# Fitting a helical minibinder to a CENP-V/GFA domain

A tryptophan in a short helical turn is the landmark of this site on a CENP-V/GFA domain-containing protein from Betaproteobacteria. Around it lie phenylalanines, a histidine and several charged side chains.

Target sequence: MPESGTARCHCGGVEMVAEFPSRFVAHCYCASCRRTHAAGVVTWIGFRREQVRITKGADLIRDYESSRGTHRKFCGQCGTRLAFESSHGKWAEEVHMPLAIFTTPVDRPPGGNAFPEERPDWAPFNAHERD

Starting binder, 89 residues: GRRFAGMSPRELARALMRDGKRFAQYRSVMEMMYPEEYEEFLSKGFSESVFEAFRDALDFMLMHADSEEEAEEAEDLLEELDELEEELR

Predicted starting complex, target first:
Amino acid sequence: MPESGTARCHCGGVEMVAEFPSRFVAHCYCASCRRTHAAGVVTWIGFRREQVRITKGADLIRDYESSRGTHRKFCGQCGTRLAFESSHGKWAEEVHMPLAIFTTPVDRPPGGNAFPEERPDWAPFNAHERD
Amino acid sequence: GRRFAGMSPRELARALMRDGKRFAQYRSVMEMMYPEEYEEFLSKGFSESVFEAFRDALDFMLMHADSEEEAEEAEDLLEELDELEEELR
């Protein structure tokens, strides 16, 4: 059982380490996630903020406020999406990272679907992926 | 509108279940993150823990808003939820 996972952007300029256990892994089909990632689904792994450290390239990280108090972080050099954060309620204590940027195993499989009713017909849906 | 004003917990549950897209959004968040509170809501209506779970779900929906209009709708519902909680004390 790994104690932590490592993530990086495509260019390698940003590296992050996240301590396990994660809080959740879930697929999101909402329009905002799909638009900001140009994808049919974004799989998120959630952590408390203190579980995540930027170990390289913090100065490359840029911030897009997609709605009031909601921040989508990305690598300013290569565009890789790195984090999704909120100032609202309990969510202010968490940071959500795209599962796809992890280069090492993570501690749990996807366990849920957020906004499945917003899934476009062309996007994959894997309600029974667990095996 | 104040669709929820004056509703009993059971009446509110039925109204939310009949609200097409918005109910689907509430259901998916509640089932994913607060399944026990959602089951309680459907059977018994609001309690303190159910109010907190709904508030968290609405904050999550605000986090995922795709437009200013959607964000304002979530904020309006948060205000209505707070008012309903005060009425039921």
């Amino acid at each position: 059982m790994p104690e932590s996972g490592t993530a990086r952007c495509h260019c390698g300029g940003v590296e992050m380490v996240a301590e396990f256990p994660s809080r959740f892994v879930a697929h999101c089909y909402c329009a905002s996630c799909r638009r900001t990632h140009a994808a049919g689904v974004v799989t998120w792994i959630g952590f408390r903020r203190e579980q995540v450290r930027i170990t390289k390239g913090a100065d490359l990280i840029r911030d897009y406020e997609s709605s009031r108090g909601t921040h989508r972080k990305f690598c300013g050099q290569c565009g890789t999406r790195l984090a999704f954060e909120s100032s609202h309620g309990k969510w202010a204590e968490e940071v959500h990272m795209p599962l796809a940027i992890f280069t090492t195993p993570v501690d749990r499989p996807p366990g849920g679907n957020a906004f499945p009713e917003e899934r476009p017909d062309w996007a994959p849906f894997n309600a029974h992926e667990r095996d | 509108g104040r669709r929820f004003a004056g509703m009993s917990p059971r009446e509110l549950a039925r109204a939310l279940m009949r609200d097409g897209k918005r109910f689907a959004q509430y259901r998916s968040v509640m089932e994913m993150m607060y399944p026990e509170e959602y089951e309680e809501f459907l059977s018994k209506g609001f309690s303190e823990s159910v109010f907190e779970a709904f508030r968290d779900a609405l904050d999550f929906m605000l986090m995922h808003a795709d437009s200013e209009e959607e964000a304002e709708e979530a904020e309006d519902l948060l205000e209505e939820l707070d008012e309903l909680e005060e009425e039921l004390r």

The binder presents mainly helices 2 and 4, which meet over the target's W91 and F115. Every structure and outcome here is a computer prediction, and none comes from an experiment. Each variant is compared with the baseline, the best design up to that point. Substitutions always refer to the binder.

## The outer helices

A13M+S43E changes helices 1 and 3, where neither original residue has a lasting hold on the target. The variant is expected to be a stronger binder and becomes the baseline. Neither new side chain engages the target, so the contacts leave the gain unexplained.

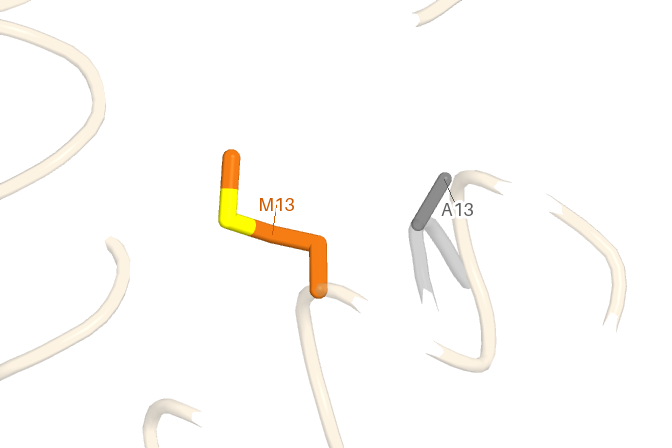
A13M with the old binder overlaid on the new pose, old side chain gray and new orange; target residues, blue in the close-ups, are too distant to appear. These views use one predicted model apiece and draw its polar contacts as dashes; the discussion ignores those that don't recur across predictions.

## Helix 4 and its neighbors

In D56W+M63F+H64T, the original D56 rests against target K90 and hydrogen-bonds to W91 through a backbone group. M63 lies on target F84, E85, S86 and H96, and H64 on C30, F84 and F115. A much weaker binder is expected. The pose shifts, binder W56 lacks the hydrogen bond, F63 leaves target H96, and T64 misses F84. Rigid rings and a short threonine probably fit this surface poorly.

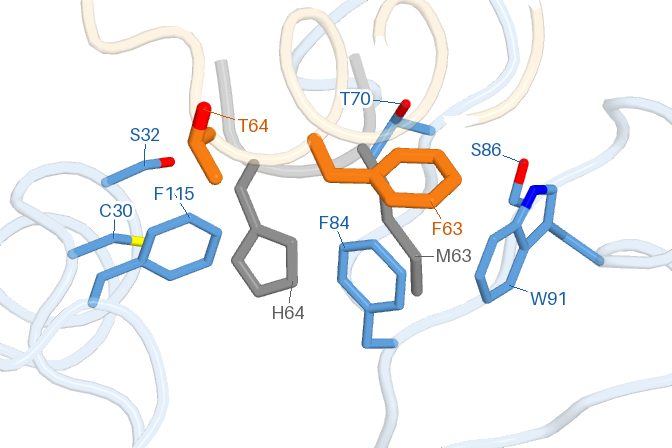
M63F and H64T with target C30, F84, S86, W91 and F115.

D56N+D59G alters the same aspartate and another that leans on target H88. This variant is expected to bind far more weakly, and it cannot be placed reliably. Glycine removes a side chain and tends to loosen helices, which may be the trouble.

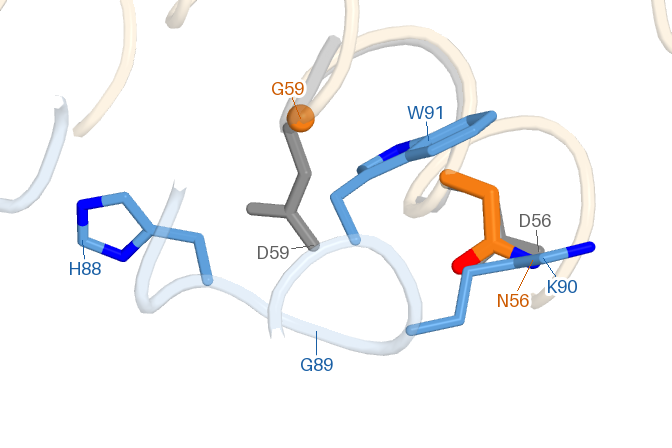
D56N and D59G, overlaid on the baseline pose, with target H88, K90 and W91.

R22L+F23Y+D59E combines two helix 2 positions lacking regular target contacts with that partner of target H88. The prediction is weaker binding. Binder E59 still meets H88, but Q25 and S28 lose their hydrogen bonds to target E118 and E117. Helix 2 seems to settle differently, with no clear culprit.

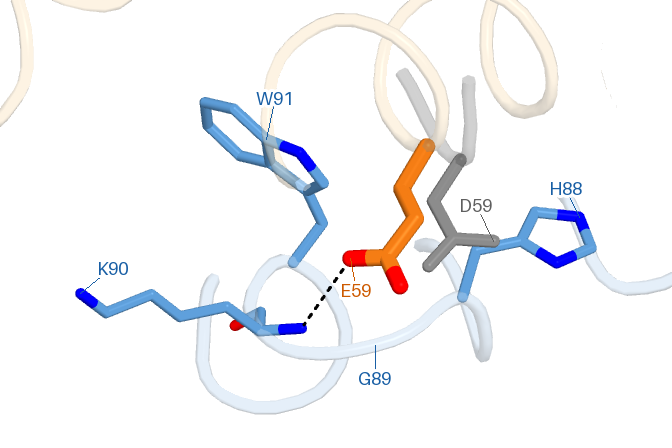
D59E beside target H88, G89, K90 and W91.

Next comes S28L+L62A+A71G. Binder S28 hydrogen-bonds to target E117, L62 touches H88 and makes a backbone hydrogen bond with S67, and A71 grazes S67. Expected binding falls sharply, and no dependable arrangement emerges. The lost hydroxyl, the trimmed leucine and a glycine in helix 5 could each contribute.

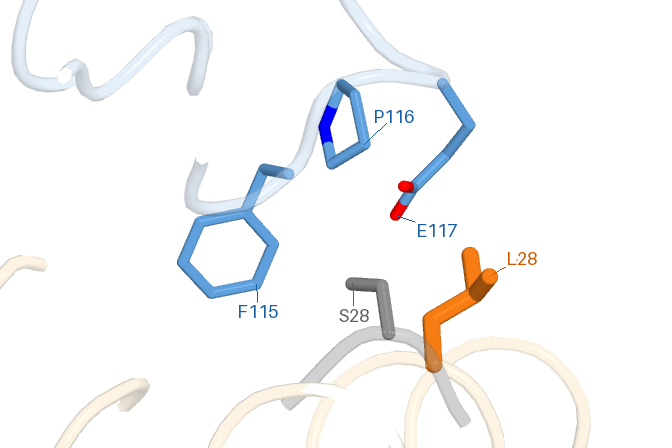
S28L, overlaid on the baseline pose, with target F115, P116 and E117.

## Around the aromatic patch

M32L+M33F replaces two helix 2 methionines, the first lying along target G112, N113 and A114, the second against W91. The pair is expected to make a stronger binder and joins the baseline. L32 now touches target A26, G112 and A114, while F33 spans target F24 and W91. Binder S28 also trades its hydrogen bond with target E117 for one to the F115 backbone. Less flexible hydrophobic side chains plausibly fill this patch better, though their shares cannot be separated.

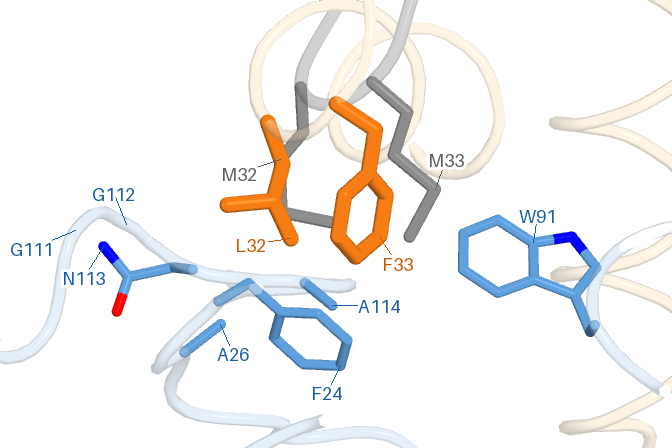
M32L and M33F with target F24, A26, W91, G112 and A114.

V29L+D59N+M63R changes the binder's contacts with target F115, with H88, and with the F84, S86, W91 and H96 cluster, respectively. The result is expected to be a far weaker binder. L29 and N59 keep their partners, while R63 hydrogen-bonds to target H96 but leaves W91. A charge among these rings is a likely cost, and the larger leucine may also disturb binder S28, whose hydrogen bond disappears.

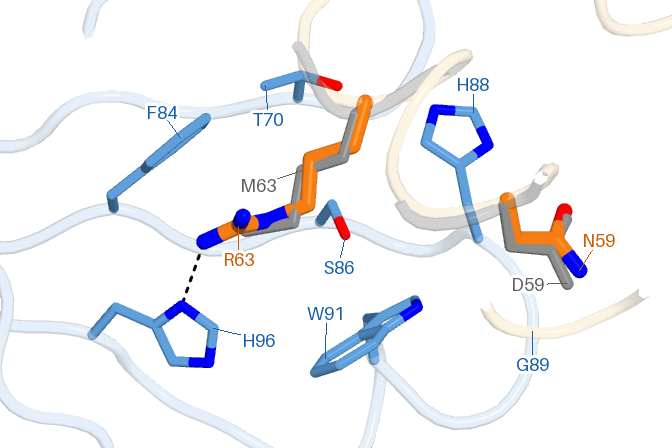
M63R and D59N with target F84, S86, H88, W91 and H96.

D56N+D59N neutralizes the aspartates facing target K90, W91 and H88. Expected binding is essentially unchanged, so the baseline stays. Both asparagines keep the old contacts, although binder Y34 loses a hydrogen bond to target K90. The charges appear dispensable, which points toward glycine as the problem in D56N+D59G.

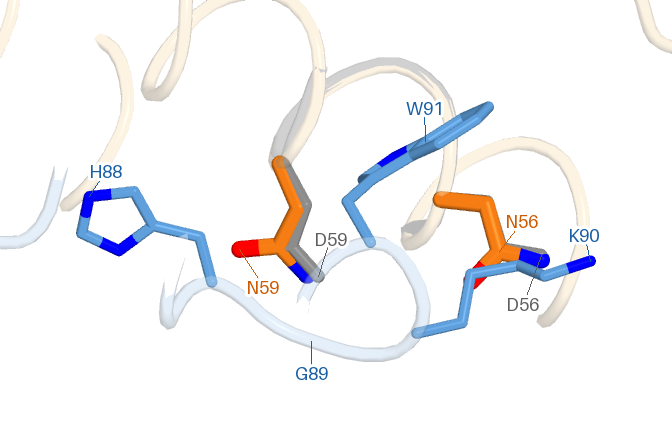
D56N and D59N with target H88, K90 and W91.

## The rim of the site

S28V+M61L+D66V replaces the serine bonded to the target's F115 backbone, a methionine touching that ring, and a loop aspartate. That aspartate sits against target A31 and S32, hydrogen-bonds to the S32 backbone and forms a salt bridge with R35. Far weaker binding is expected, with no trustworthy pose. Valine side chains cannot form hydrogen bonds, so two polar anchors probably go at once.

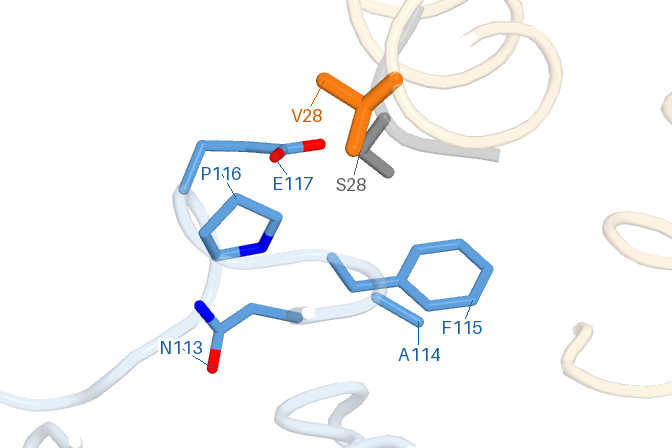
S28V near target F115, P116 and E117.

E70D+A71I sits in helix 5, where neither residue consistently reaches the baseline's target surface. The variant is expected to bind about as well and is set aside. Binder I71 now touches target R68, which also gains a salt bridge from binder E68. Extra contacts at this edge seem to add little.

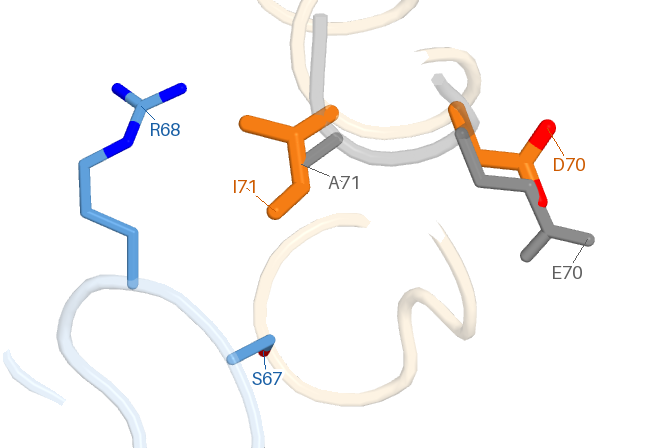
A71I and E70D beside target S67 and R68.

S28D+L62A+E75D alters the serine beside target F115 and P116, the leucine on H88, and the glutamate paired with R68. This one is expected to be a weaker binder. A62 and D75 retain their partners, but D28 loses the backbone hydrogen bond and brings a negative charge near target E117. Repulsion is a reasonable explanation.

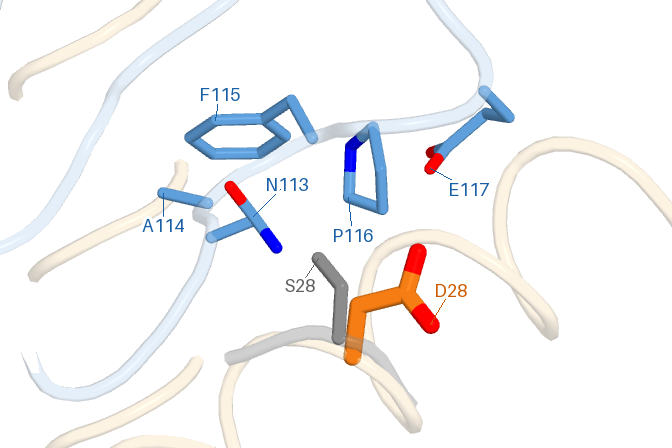
S28D with target F115, P116 and E117.

Y34R+A65V changes two loop residues, a tyrosine hydrogen-bonded to target K90 and an alanine skimming S32 and S67. Weaker binding is expected here too. V65 remains marginal, while R34 sets a positive charge beside the target lysine. Since D56N+D59N lost the tyrosine's bond without evident cost, repulsion seems the likelier cause.

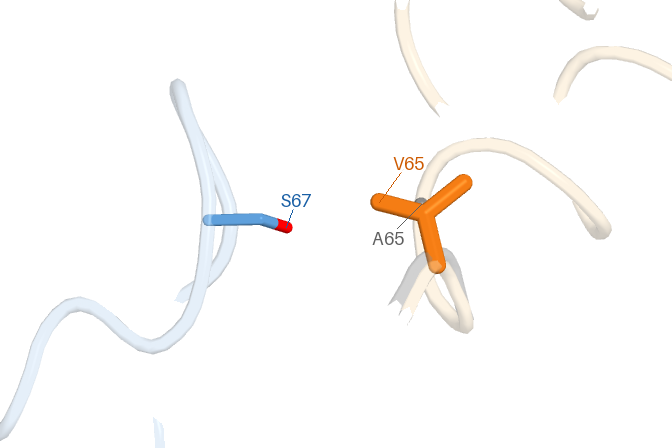
A65V beside target S67.

## Helix 2 and the target's rings

F33W+E75D enlarges the ring spanning target F24 and W91 and shortens the acid paired with R68. It is expected to be neither a stronger nor a weaker binder, and is not kept. Both residues hold their contacts, and binder S28 switches its hydrogen bond back to target E117. Position 33 apparently has room for a larger aromatic, and E75D looks an unlikely cause of the loss in S28D+L62A+E75D.

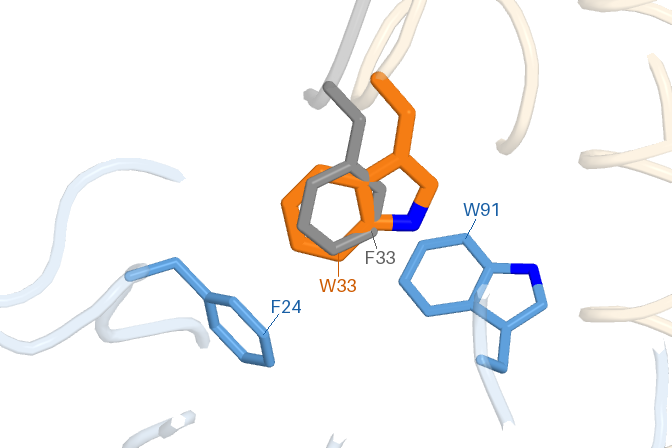
F33W with target F24 and W91.

In Q25R+S28I, the original glutamine lies on target F115 and hydrogen-bonds to E118, while the serine bonds to the F115 backbone. The expectation is a much weaker binder. R25 forms salt bridges with target E117 and E118 but leaves F115, and I28 touches P116 without a hydrogen bond. Charge pairing on an exposed edge probably cannot repay the loss of a close fit.

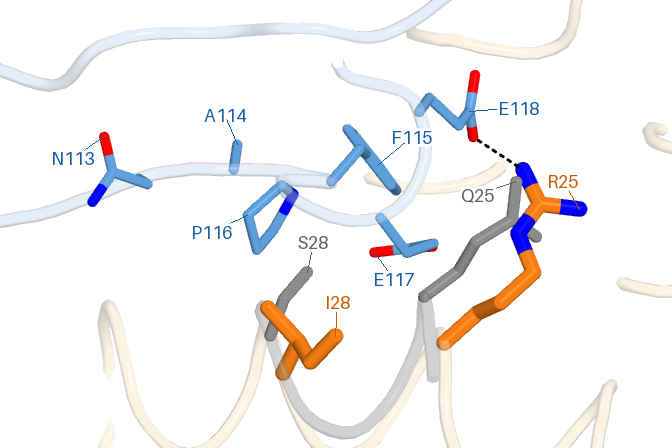
S28I and Q25R with target F115, P116, E117 and E118.

F33V+F60L removes two binder rings, one touching target F24 and W91, the other W91 and F115. Binding is expected to weaken. Both replacements still meet W91, but V33 no longer reaches F24 and L60 misses F115. The phenylalanines seem valuable because each bridges two target rings.

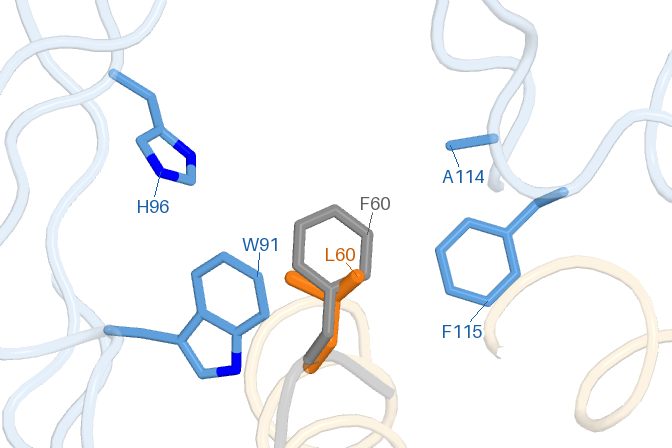
F60L with target W91, H96, A114 and F115.

## The end of helix 4

F60H+M61L+H64F changes three binder residues that all touch target F115, with F60 also on W91 and H64 on C30 and F84. The variant is expected to be a far weaker binder, and its position on the target is uncertain. Histidine at 60 adds polarity to a hydrophobic center, while phenylalanine at 64 may crowd the target's cysteines. Both explanations remain tentative.

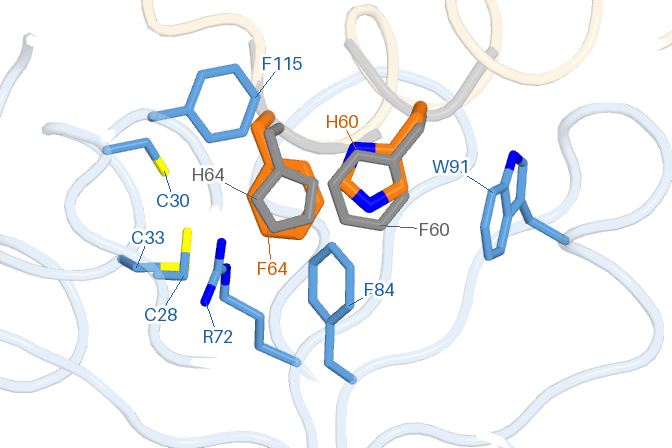
H64F and F60H with target C28, C30, F84, W91 and F115.

H64I+D66I replaces that histidine and the aspartate anchored at target A31, S32 and R35. Again, much weaker binding is expected. I64 loses target F84, as threonine did, and I66 touches only S32, without the hydrogen bond or salt bridge. Branched hydrophobic side chains seem to offer neither the reach nor the polarity this corner suits.

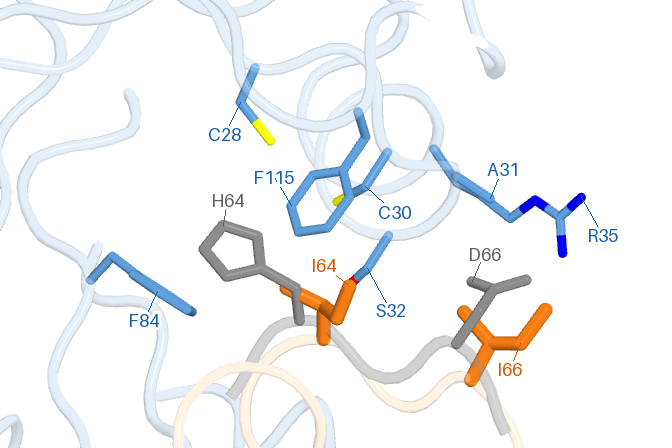
H64I and D66I with target C30, A31, S32, R35, F84 and F115.

## The flanks of helices 2 and 4

A24G+Y26F+D59N changes an alanine against target E117, a tyrosine with no persistent target partner, and the aspartate on H88. Expected to be a stronger binder, it becomes the baseline. G24 only brushes E117, F26 gains no contact, and N59 stays on H88. These contacts do not account for the improvement, and no single substitution can be credited.

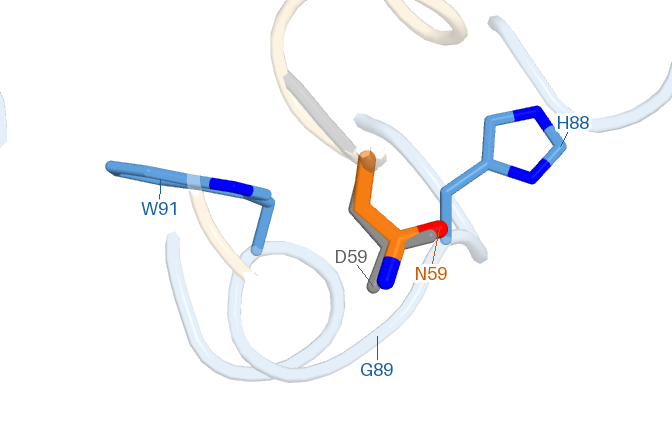
D59N with target H88, G89 and W91.

M7A+D56N+A71I pairs two positions that make no regular target contact with the aspartate at target K90 and W91. Expected binding is about the same, and the baseline stands. N56 preserves the contact with K90 and the backbone hydrogen bond, while I71 just reaches target S67 and R68. Once more, position 56 appears not to need its charge.

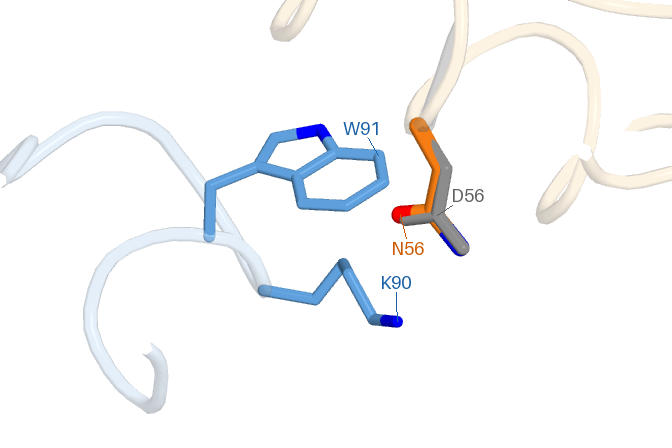
D56N with target K90 and W91.

## What the target wants

The best design carries A13M+S43E, M32L+M33F and A24G+Y26F+D59N. It has a confidently modelled interface and is expected to be a much stronger binder than the starting design.

Final binder: GRRFAGMSPRELMRALMRDGKRFGQFRSVMELFYPEEYEEFLEKGFSESVFEAFRDALNFMLMHADSEEEAEEAEDLLEELDELEEELR

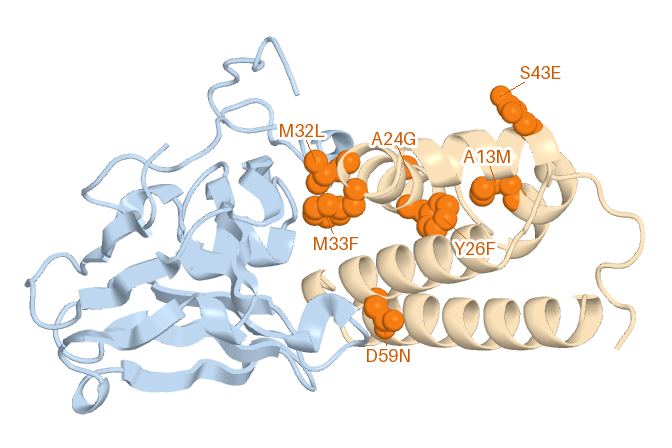
The final complex, target pale blue and binder pale orange, with side chains that differ from the start shown as orange spheres.

The predictions favor a hydrophobic center built around the target's F24, F84, W91 and F115. On the binder, that means leucine at 32, phenylalanine or tryptophan at 33, and phenylalanine at 60, supported by V29 and M61. Flexible, uncharged M63 and the H64 ring cover target F84, and every variant replacing either fares much worse.

Around that center, the predictions favor specific polar partners: binder Q25 for target E118, a small serine at 28 for the F115 backbone, and D66 for the S32 backbone. Binder positions 56 and 59 accept aspartate or asparagine, L62 rests on target H88, and an acid at 75 pairs with target R68.

Because the substitutions come in groups, the cautions are inferences. The predictions argue against hydrophobic residues at binder positions 28 and 66, glycine at 59, arginine at 63, shrinking the rings at 33 and 60 together, and like charges beside target E117 or K90. New salt bridges at the rim bring no predicted gain, and appear a poor trade for a close fit around the target's aromatic rings.